# Fitting a helical minibinder to a halobacterial transposase

How do you cover a greasy surface that has charges along its edge? Nonpolar side chains must fit closely enough to displace water, while charged groups must find partners or stay wet. That is the problem posed by our target, an IS4 family transposase protein from Halobacteria, or possibly one domain of it.

The target sequence: MAEVDLLDFIRNCKRLAKQALGTDAGKPIFGGLARGKHLVIHGYRLEDDHSYRETENRLRCFSELREILELDLSDVPDFSTIYKSFDRFNMTIWRALLRV

The starting binder, 77 residues long: MDLIALFARLARRARRRGNPRAYEAASYTLFLLVAARNALRRGSGLDPDFIEDLLDRARRAFRRIRRELDREDRDDD

Predicted complex (target, then binder):
């Protein structure tokens, strides 16, 4: 019940992130395109107060979460990648916010 | 009170306090609020139910993070 409500919120965050960060994932004009999926991963982590390790575990175990992220199991980042991406995402976010 | 301004101050407070979890939560919420505002300004039709959900979650997050930082300040006294 609560997990389903969280996944619905995360689906909408994905849409919002796509609109806010522009086009194609993987292009680093705003690291957000390459990190659009990381933005959504961090949203999931923070809304449900998971550790980085627990977030990795949930990404591997819950196919519904991967489906929302359009993420193959083989592409699931390990916890250290998730941790490092927040710092890069945070810098990119602030630069993007200041332009508007 | 403007939630964006409140979360900006909350994030700076969390950073000065040295609470990385609070800083991450406040910074992330701030990003969502600004992204939603910018999308609305551009006329990018956001789902009103999502906007309300975001605002509800943001209000709850603000109270939770502020209470945590308030407790940490009292514990250091």
């Amino acid at each position: 019940m609560a997990e389903v409500d969280l996944l619905d919120f995360i689906r909408n965050c994905k849409r919002l992130a796509k609109q806010a960060l522009g086009t194609d994932a993987g292009k680093p004009i705003f690291g957000g395109l390459a990190r659009g999926k990381h933005l959504v991963i961090h949203g999931y982590r923070l809304e449900d107060d998971h550790s980085y390790r627990e977030t990795e575990n949930r990404l591997r175990c819950f196919s519904e979460l991967r489906e929302i992220l359009e993420l193959d199991l083989s592409d699931v980042p390990d916890f250290s990648t998730i941790y490092k991406s927040f710092d890069r995402f945070n810098m990119t976010i602030w630069r993007a916010l200041l332009r508007v | 009170m403007d939630l964006i301004a409140l979360f900006a101050r909350l994030a700076r407070r969390a950073r000065r306090r040295g609470n990385p979890r609070a800083y991450e939560a406040a910074s992330y919420t701030l990003f969502l609020l600004v992204a939603a505002r910018n999308a609305l300004r551009r006329g990018s039709g956001l789902d009103p139910d999502f906007i309300e959900d975001l605002l509800d979650r943001a209000r709850r997050a603000f109270r939770r993070i502020r209470r945590e930082l308030d407790r940490e300040d009292r514990d250091d006294d």

Every structure and binding outcome here comes from computation, and none from an experiment. Each step changes binder residues only and is compared with the current lead, which at first is the starting design.

## The central helix

Step 1 puts threonine in place of Tyr23, leucine in place of both Glu24 and Phe31, and phenylalanine in place of Asn38. As a result, much predicted affinity is lost. The variant has no reliable docking position, so we can only examine what it gives up. Tyr23 hydrogen-bonds to target Asn90, Glu24 forms a salt bridge with target Arg45, and Phe31 rests on target Ala20, Leu39 and Ile93. Any of these could matter.

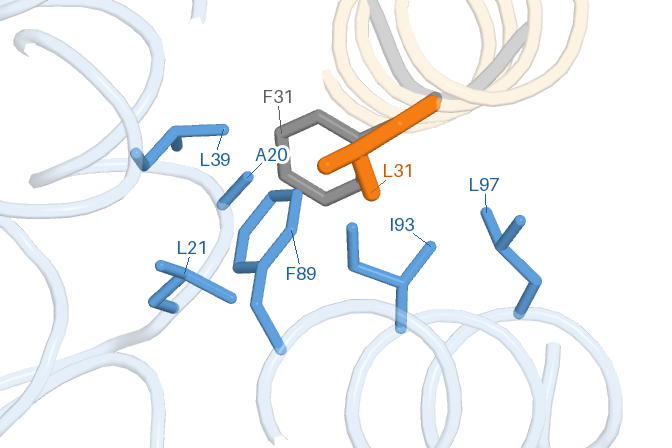
Leucine (orange) in place of Phe31 (gray), overlaid on the earlier pose, with target residues including Ala20, Leu39 and Ile93 in blue. Throughout, dashed lines are the polar contacts of just the one model drawn; some don't hold up in repeat predictions, and the text doesn't count them.

Step 2 brings arginine in place of Pro20, isoleucine in place of Phe31, methionine in place of Ala35 and glutamate in place of Ala39. Predicted binding improves greatly. Ile31 settles against target Phe89, Asn90, Ile93 and Trp94. Where alanine meets just target Leu16, the long, flexible Met35 also reaches Ala20, Leu21, Leu39, Ile93 and Leu97, taking over ground that Phe31 covered. Arg20 adds a salt bridge to target Asp87, and Glu39 lies against target Gln19 and Ala20. Better filling of the nonpolar surface plausibly helps, though no single change can claim the credit. This becomes the current lead.

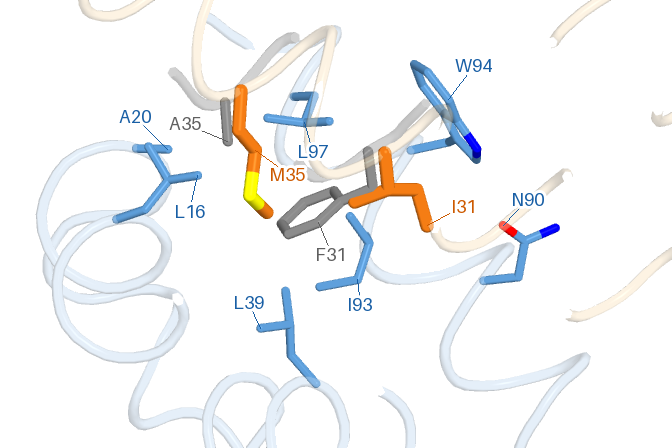
Isoleucine in place of Phe31 and methionine in place of Ala35, with target Leu16, Ala20, Leu39, Ile93 and Trp94.

Step 3 tries methionine in place of Glu24, isoleucine in place of Leu32, serine in place of Leu46 and leucine in place of Phe50. The predicted verdict: strongly destabilizing for binding. No trustworthy pose emerges. Methionine cannot reproduce Glu24's salt bridge or its hydrogen bond to target Tyr52, and the other changes disturb packing around target Phe9, Cys13 and Leu16. We keep the lead.

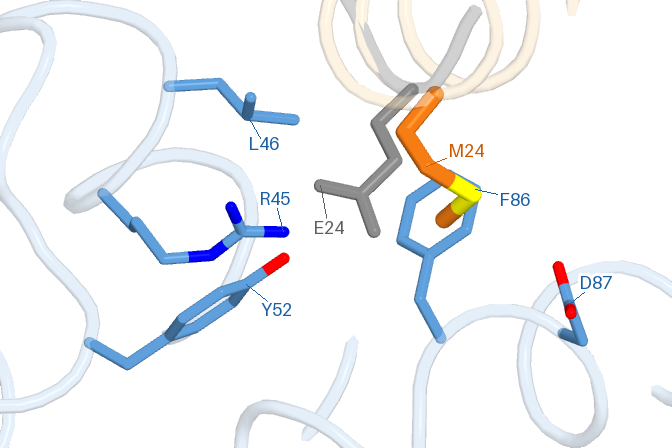
Methionine in place of Glu24, superposed on the earlier pose, with target Arg45, Leu46, Tyr52 and Phe86.

## The surface around target Phe9 and Leu16

Step 4 has isoleucine in place of Leu30, methionine in place of both Asp53 and Leu54, and glutamine in place of Arg57. With these, modelled affinity drops sharply. Ile30 still meets target Trp94 and Met53 gains packing on target Phe9, but position 54 leaves that ring. Gln57 stays on it without arginine's salt bridge to target Glu47, a plausible part of the cost.

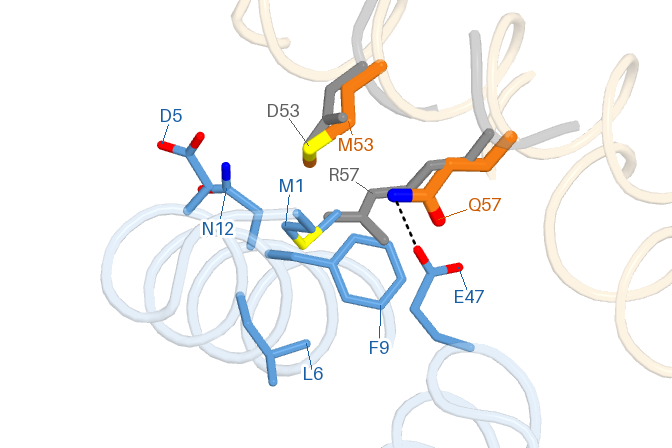
Glutamine in place of Arg57 and methionine in place of Asp53, with target Phe9, Asn12 and Glu47.

In step 5 we have glycine in place of Ser27, arginine in place of Ala36, aspartate in place of Leu46 and methionine in place of Phe50. Predicted binding declines steeply. The placement is too uncertain to read new contacts. In the lead, Ser27 touches target Phe86, and the other three sit by target Leu16. Charges beside that leucine are probably unwelcome, and glycine may loosen the helix.

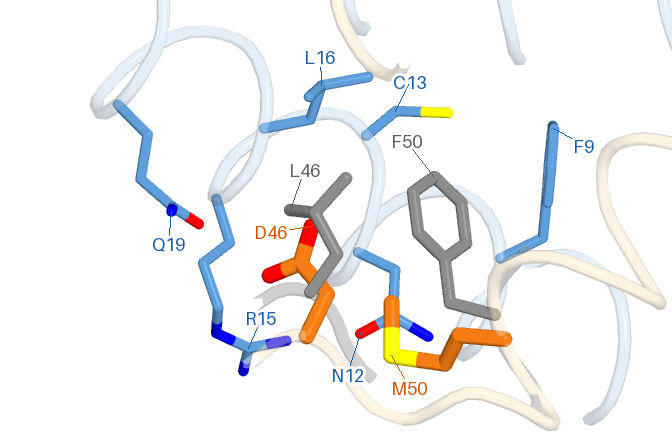
Methionine in place of Phe50 and aspartate in place of Leu46, laid onto the earlier pose, with target Phe9, Cys13 and Leu16.

Step 6 offers leucine in place of Ala25, isoleucine in place of Leu46 and glutamine in place of Phe50. The computed verdict: heavily destabilizing. Phe50 spans target Phe9, Asn12, Cys13 and Leu16, whereas glutamine keeps only Asn12 and adds a hydrogen bond to target Arg15. Ile46 merely grazes target Leu16, and Leu25 adds little. New polar contacts apparently cannot repay the lost packing.

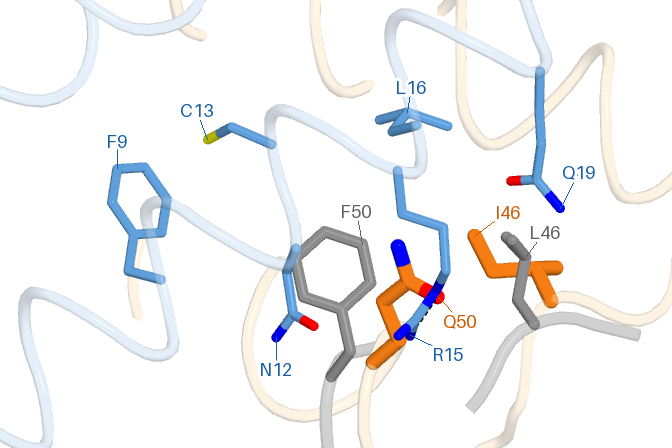
Glutamine in place of Phe50 and isoleucine in place of Leu46, with target Phe9, Asn12, Arg15 and Leu16.

## The core and its charged rim

Step 7 puts serine in place of Leu30, valine in place of Ile31, histidine in place of Glu39 and glutamine in place of Arg57. The result is a large loss of expected affinity. No dependable pose is found. Both side chains facing target Trp94 shrink, and position 57 loses the charge that pairs with target Glu47, so there are several suspects.

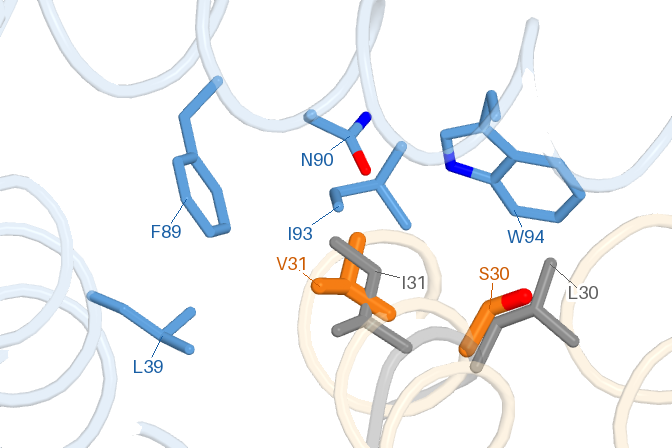
Valine in place of Ile31 and serine in place of Leu30, with target Phe89, Ile93 and Trp94.

Step 8 introduces threonine in place of Ala25, glutamate in place of Asp53 and lysine in place of Ala61. Predicted binding improves. Glutamate, one methylene longer, packs on target Phe9, which aspartate only brushes. Lys61 forms a salt bridge with target Glu47, beyond alanine's reach, joining Arg57 there. Thr25, like alanine, hardly touches target Leu46. The new contacts are the likeliest explanation, and we carry all three changes forward as the current lead.

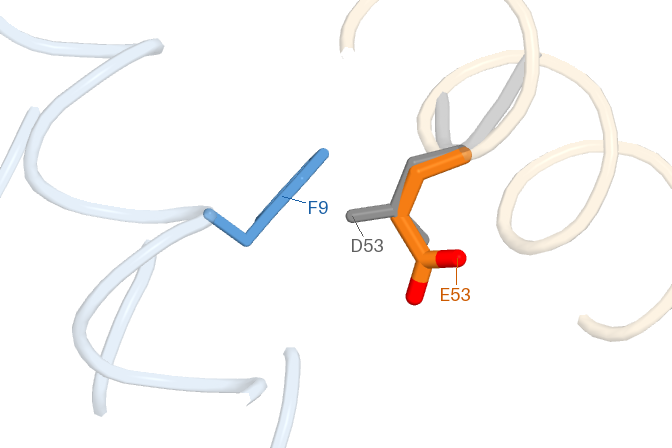
Glutamate in place of Asp53, with target Phe9.

Step 9 takes glycine in place of Glu24, phenylalanine in place of Tyr28 and glutamine in place of Glu53. The modelled verdict: strongly destabilizing. Phe28 retains the packing on target Leu39, Gly43 and Leu46 and even extends it, while Gln53 stays on target Phe9. Glycine, however, abandons the bonds to target Arg45 and Tyr52 and favors helices poorly, making it the chief suspect.

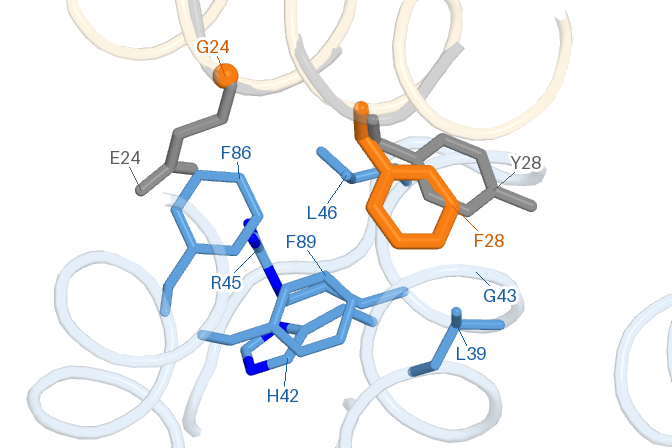
Phenylalanine in place of Tyr28 and glycine in place of Glu24, with target Leu39, Arg45, Leu46 and Phe86.

Step 10 uses isoleucine in place of Ala36, methionine in place of Glu39 and alanine in place of Arg57. Predicted affinity falls a long way. The binder's position becomes uncertain. Alanine can neither cover target Phe9 as arginine does nor pair with target Glu47, and the other changes may disturb the fit near target Leu16.

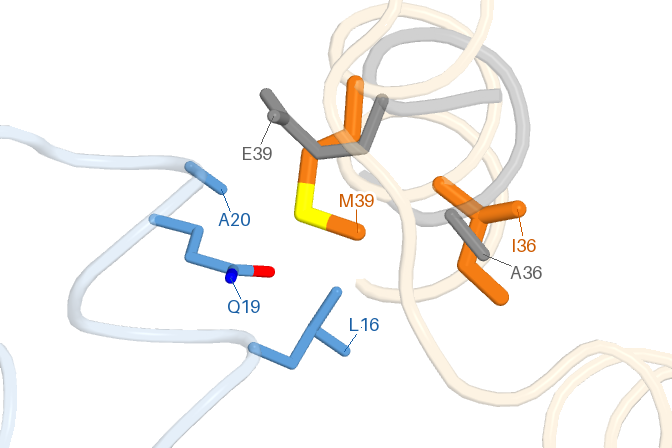
Methionine in place of Glu39 and isoleucine in place of Ala36, with target Leu16, Gln19 and Ala20.

Step 11 has threonine in place of Tyr28 and alanine in place of Arg9, Glu39 and Arg42. Computed binding declines. The arginines have little or no target contact to lose. But Thr28 only skims target Leu39, Gly43 and Leu46, and Ala39 withdraws from target Gln19 and Ala20. These shorter side chains seem to leave the interface underfilled.

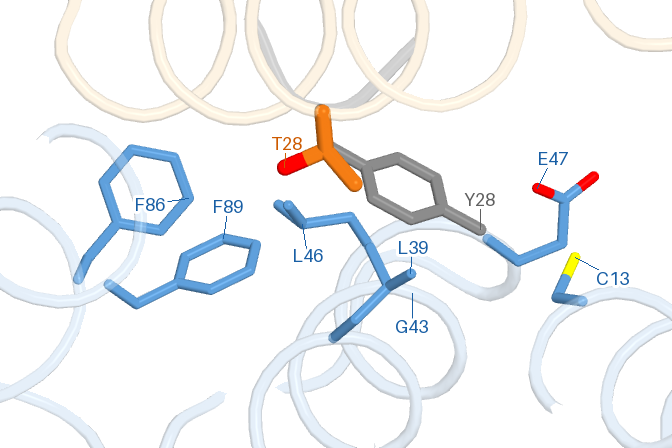
Threonine in place of Tyr28, with target Leu39, Gly43 and Leu46.

## The patch at target Ile93 and Trp94, and its surroundings

Step 12 brings threonine in place of Phe7, phenylalanine in place of Ile31, isoleucine in place of Leu40 and serine in place of Asp47. The predicted verdict: markedly destabilizing. Only position 31 steadily touches the target. Its ring gains target Leu39 but loses Asn90 and Trp94, and binder Met35 leaves target Leu21. That suggests a poorer fit, although the other changes could affect the binder's own fold.

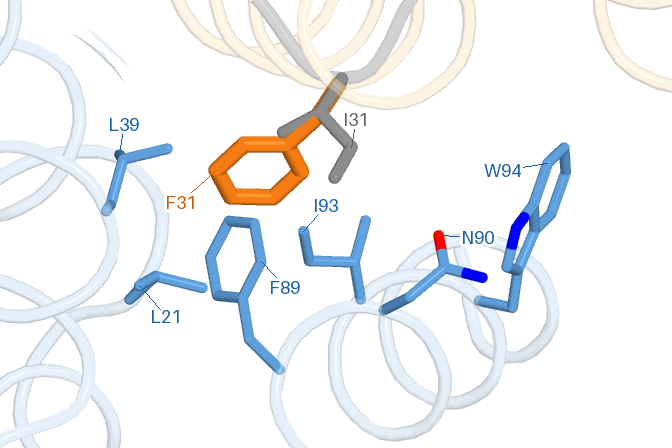
Phenylalanine in place of Ile31, with target Leu39, Phe89, Ile93 and Trp94.

Step 13 puts leucine in place of both Ile31 and Glu39, and valine in place of Leu54. Some predicted affinity is lost. Position 31 gives up target Asn90, position 39 gives up target Leu16, and Met35 again parts from target Leu21. Val54 still meets target Phe9. Shape may matter here, since leucine and isoleucine differ only in branching.

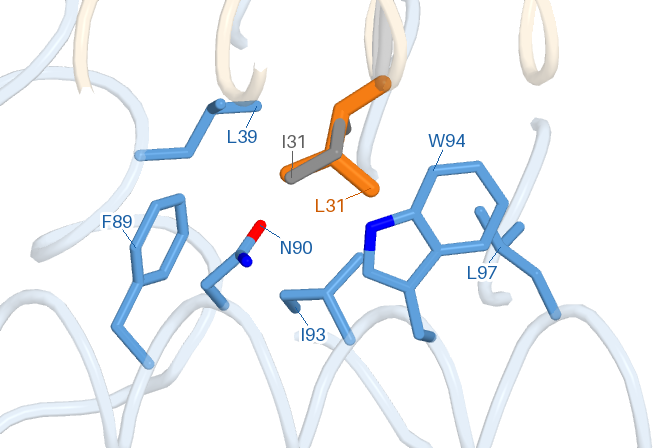
Leucine in place of Ile31, with target Phe89, Asn90, Ile93 and Trp94.

Step 14 introduces phenylalanine in place of both Leu46 and Arg57, methionine in place of Phe50 and tyrosine in place of Glu53. Modelled binding weakens. The binder shifts, bringing its first helix against target Trp94. Phe46 spreads onto target Gln19 and Ala20, but Met50 and Tyr53 both leave target Phe9. The salt bridges from positions 20 and 57 disappear, and the added rings evidently do not compensate.

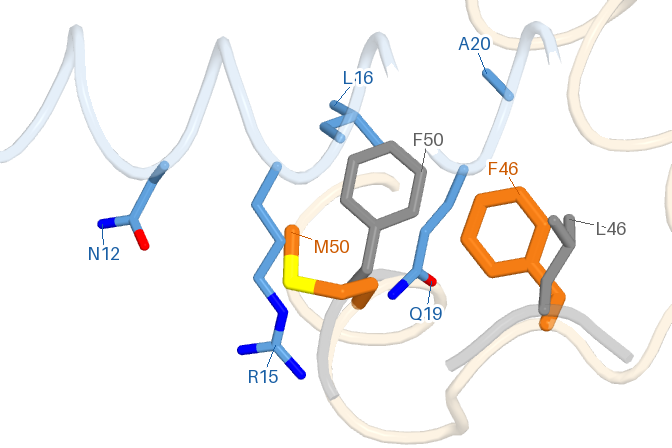
Methionine in place of Phe50 and phenylalanine in place of Leu46, with the old binder laid onto the new pose beside target Arg15, Leu16 and Gln19.

Step 15 tries phenylalanine in place of Tyr28, glutamate in place of Ile31 and glutamine in place of Glu39. The computed verdict: strongly destabilizing. Phe28 and Gln39 preserve their packing, and the glutamine adds a hydrogen bond to the backbone of target Gln19. Glu31 keeps only target Phe89. A carboxylate is costly to strip of water, so it probably suits this greasy patch badly.

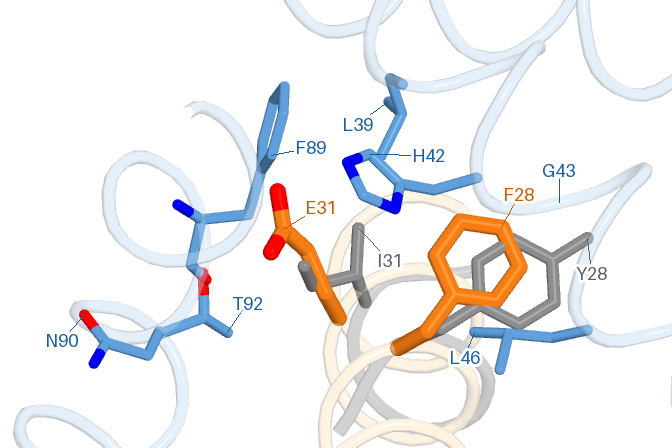
Phenylalanine in place of Tyr28 and glutamate in place of Ile31, with target Leu39, Leu46, Phe89 and Asn90.

Step 16 has aspartate in place of Arg21 and phenylalanine in place of both Ile31 and Arg57. Expected affinity falls sharply. Asp21 loses arginine's salt bridge to target Asp49 and its hydrogen bond to the backbone of target His50. Phe57 packs against target Glu47 but cannot pair with its charge. The pose moves, and Phe31 sits toward target Ala20 and Ala96, away from Trp94. Both rim and core may contribute.

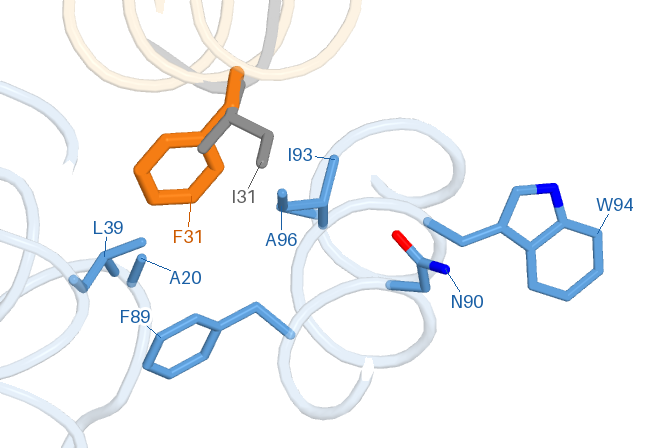
Phenylalanine in place of Ile31, with target Ala20, Leu39, Ile93, Trp94 and Ala96.

Step 17 brings valine in place of Ile31, leucine in place of Phe50 and phenylalanine in place of Glu53. Predicted binding declines greatly. Valine holds target Ile93 and Trp94 but loses Phe89 and Asn90, while Leu50 retains only target Asn12. Phe53 stays on target Phe9, apparently without making up for the smaller side chains.

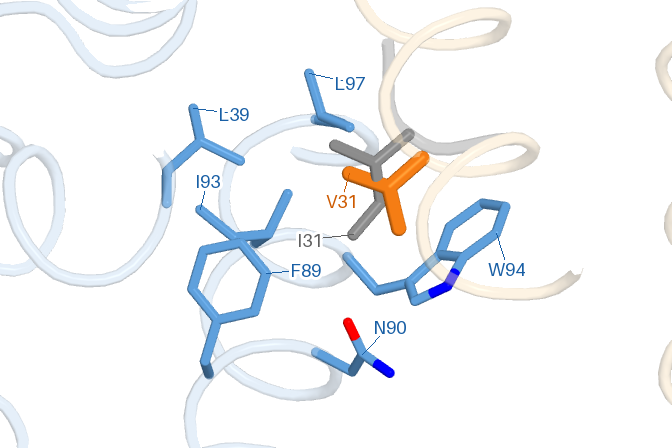
Valine in place of Ile31, with target Phe89, Asn90, Ile93 and Trp94.

## The whole interface

The best design overall is the lead from step 8, which also carries the changes of step 2. Its interface is confidently modelled, and it is predicted to bind far better than the starting design.

Its sequence: MDLIALFARLARRARRRGNRRAYETASYTLILLVMARNELRRGSGLDPDFIEELLDRARRKFRRIRRELDREDRDDD

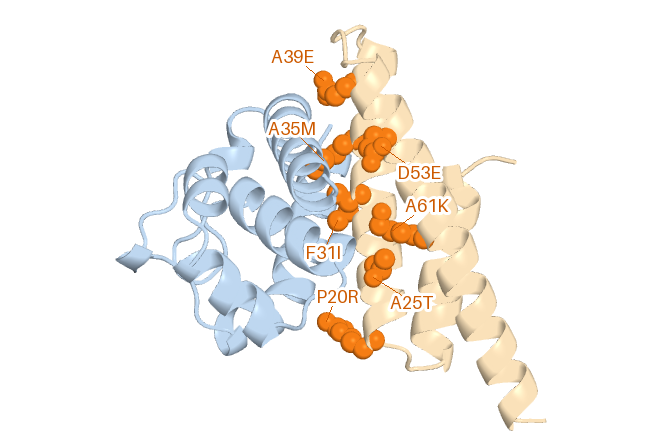
The final complex, with the target pale blue, the binder pale orange and side chains that differ from the start as orange spheres.

So what does this target want? Because the changes come in groups, each preference is an inference. In the core, the predictions favor isoleucine at binder position 31 against target Ile93 and Trp94, with a long nonpolar side chain at 35 reaching from target Leu16 to Leu97. They favor tyrosine at 28 over target Leu39, Gly43 and Leu46. On the patch formed by target Phe9 and Leu16, they favor phenylalanine at binder 50, flanked by the binder's Leu46 and Leu54.

Around the rim, they favor matched charges: binder Arg20 with target Asp87, Arg21 with target Asp49, Glu24 with target Arg45, and Arg57 and Lys61 with target Glu47. Glutamates at binder 39 and 53 appear useful for their reach along the surface. The predictions argue against shrinking the core side chains, putting a ring or a charge at 31, and trading the rim's salt bridges for extra grease.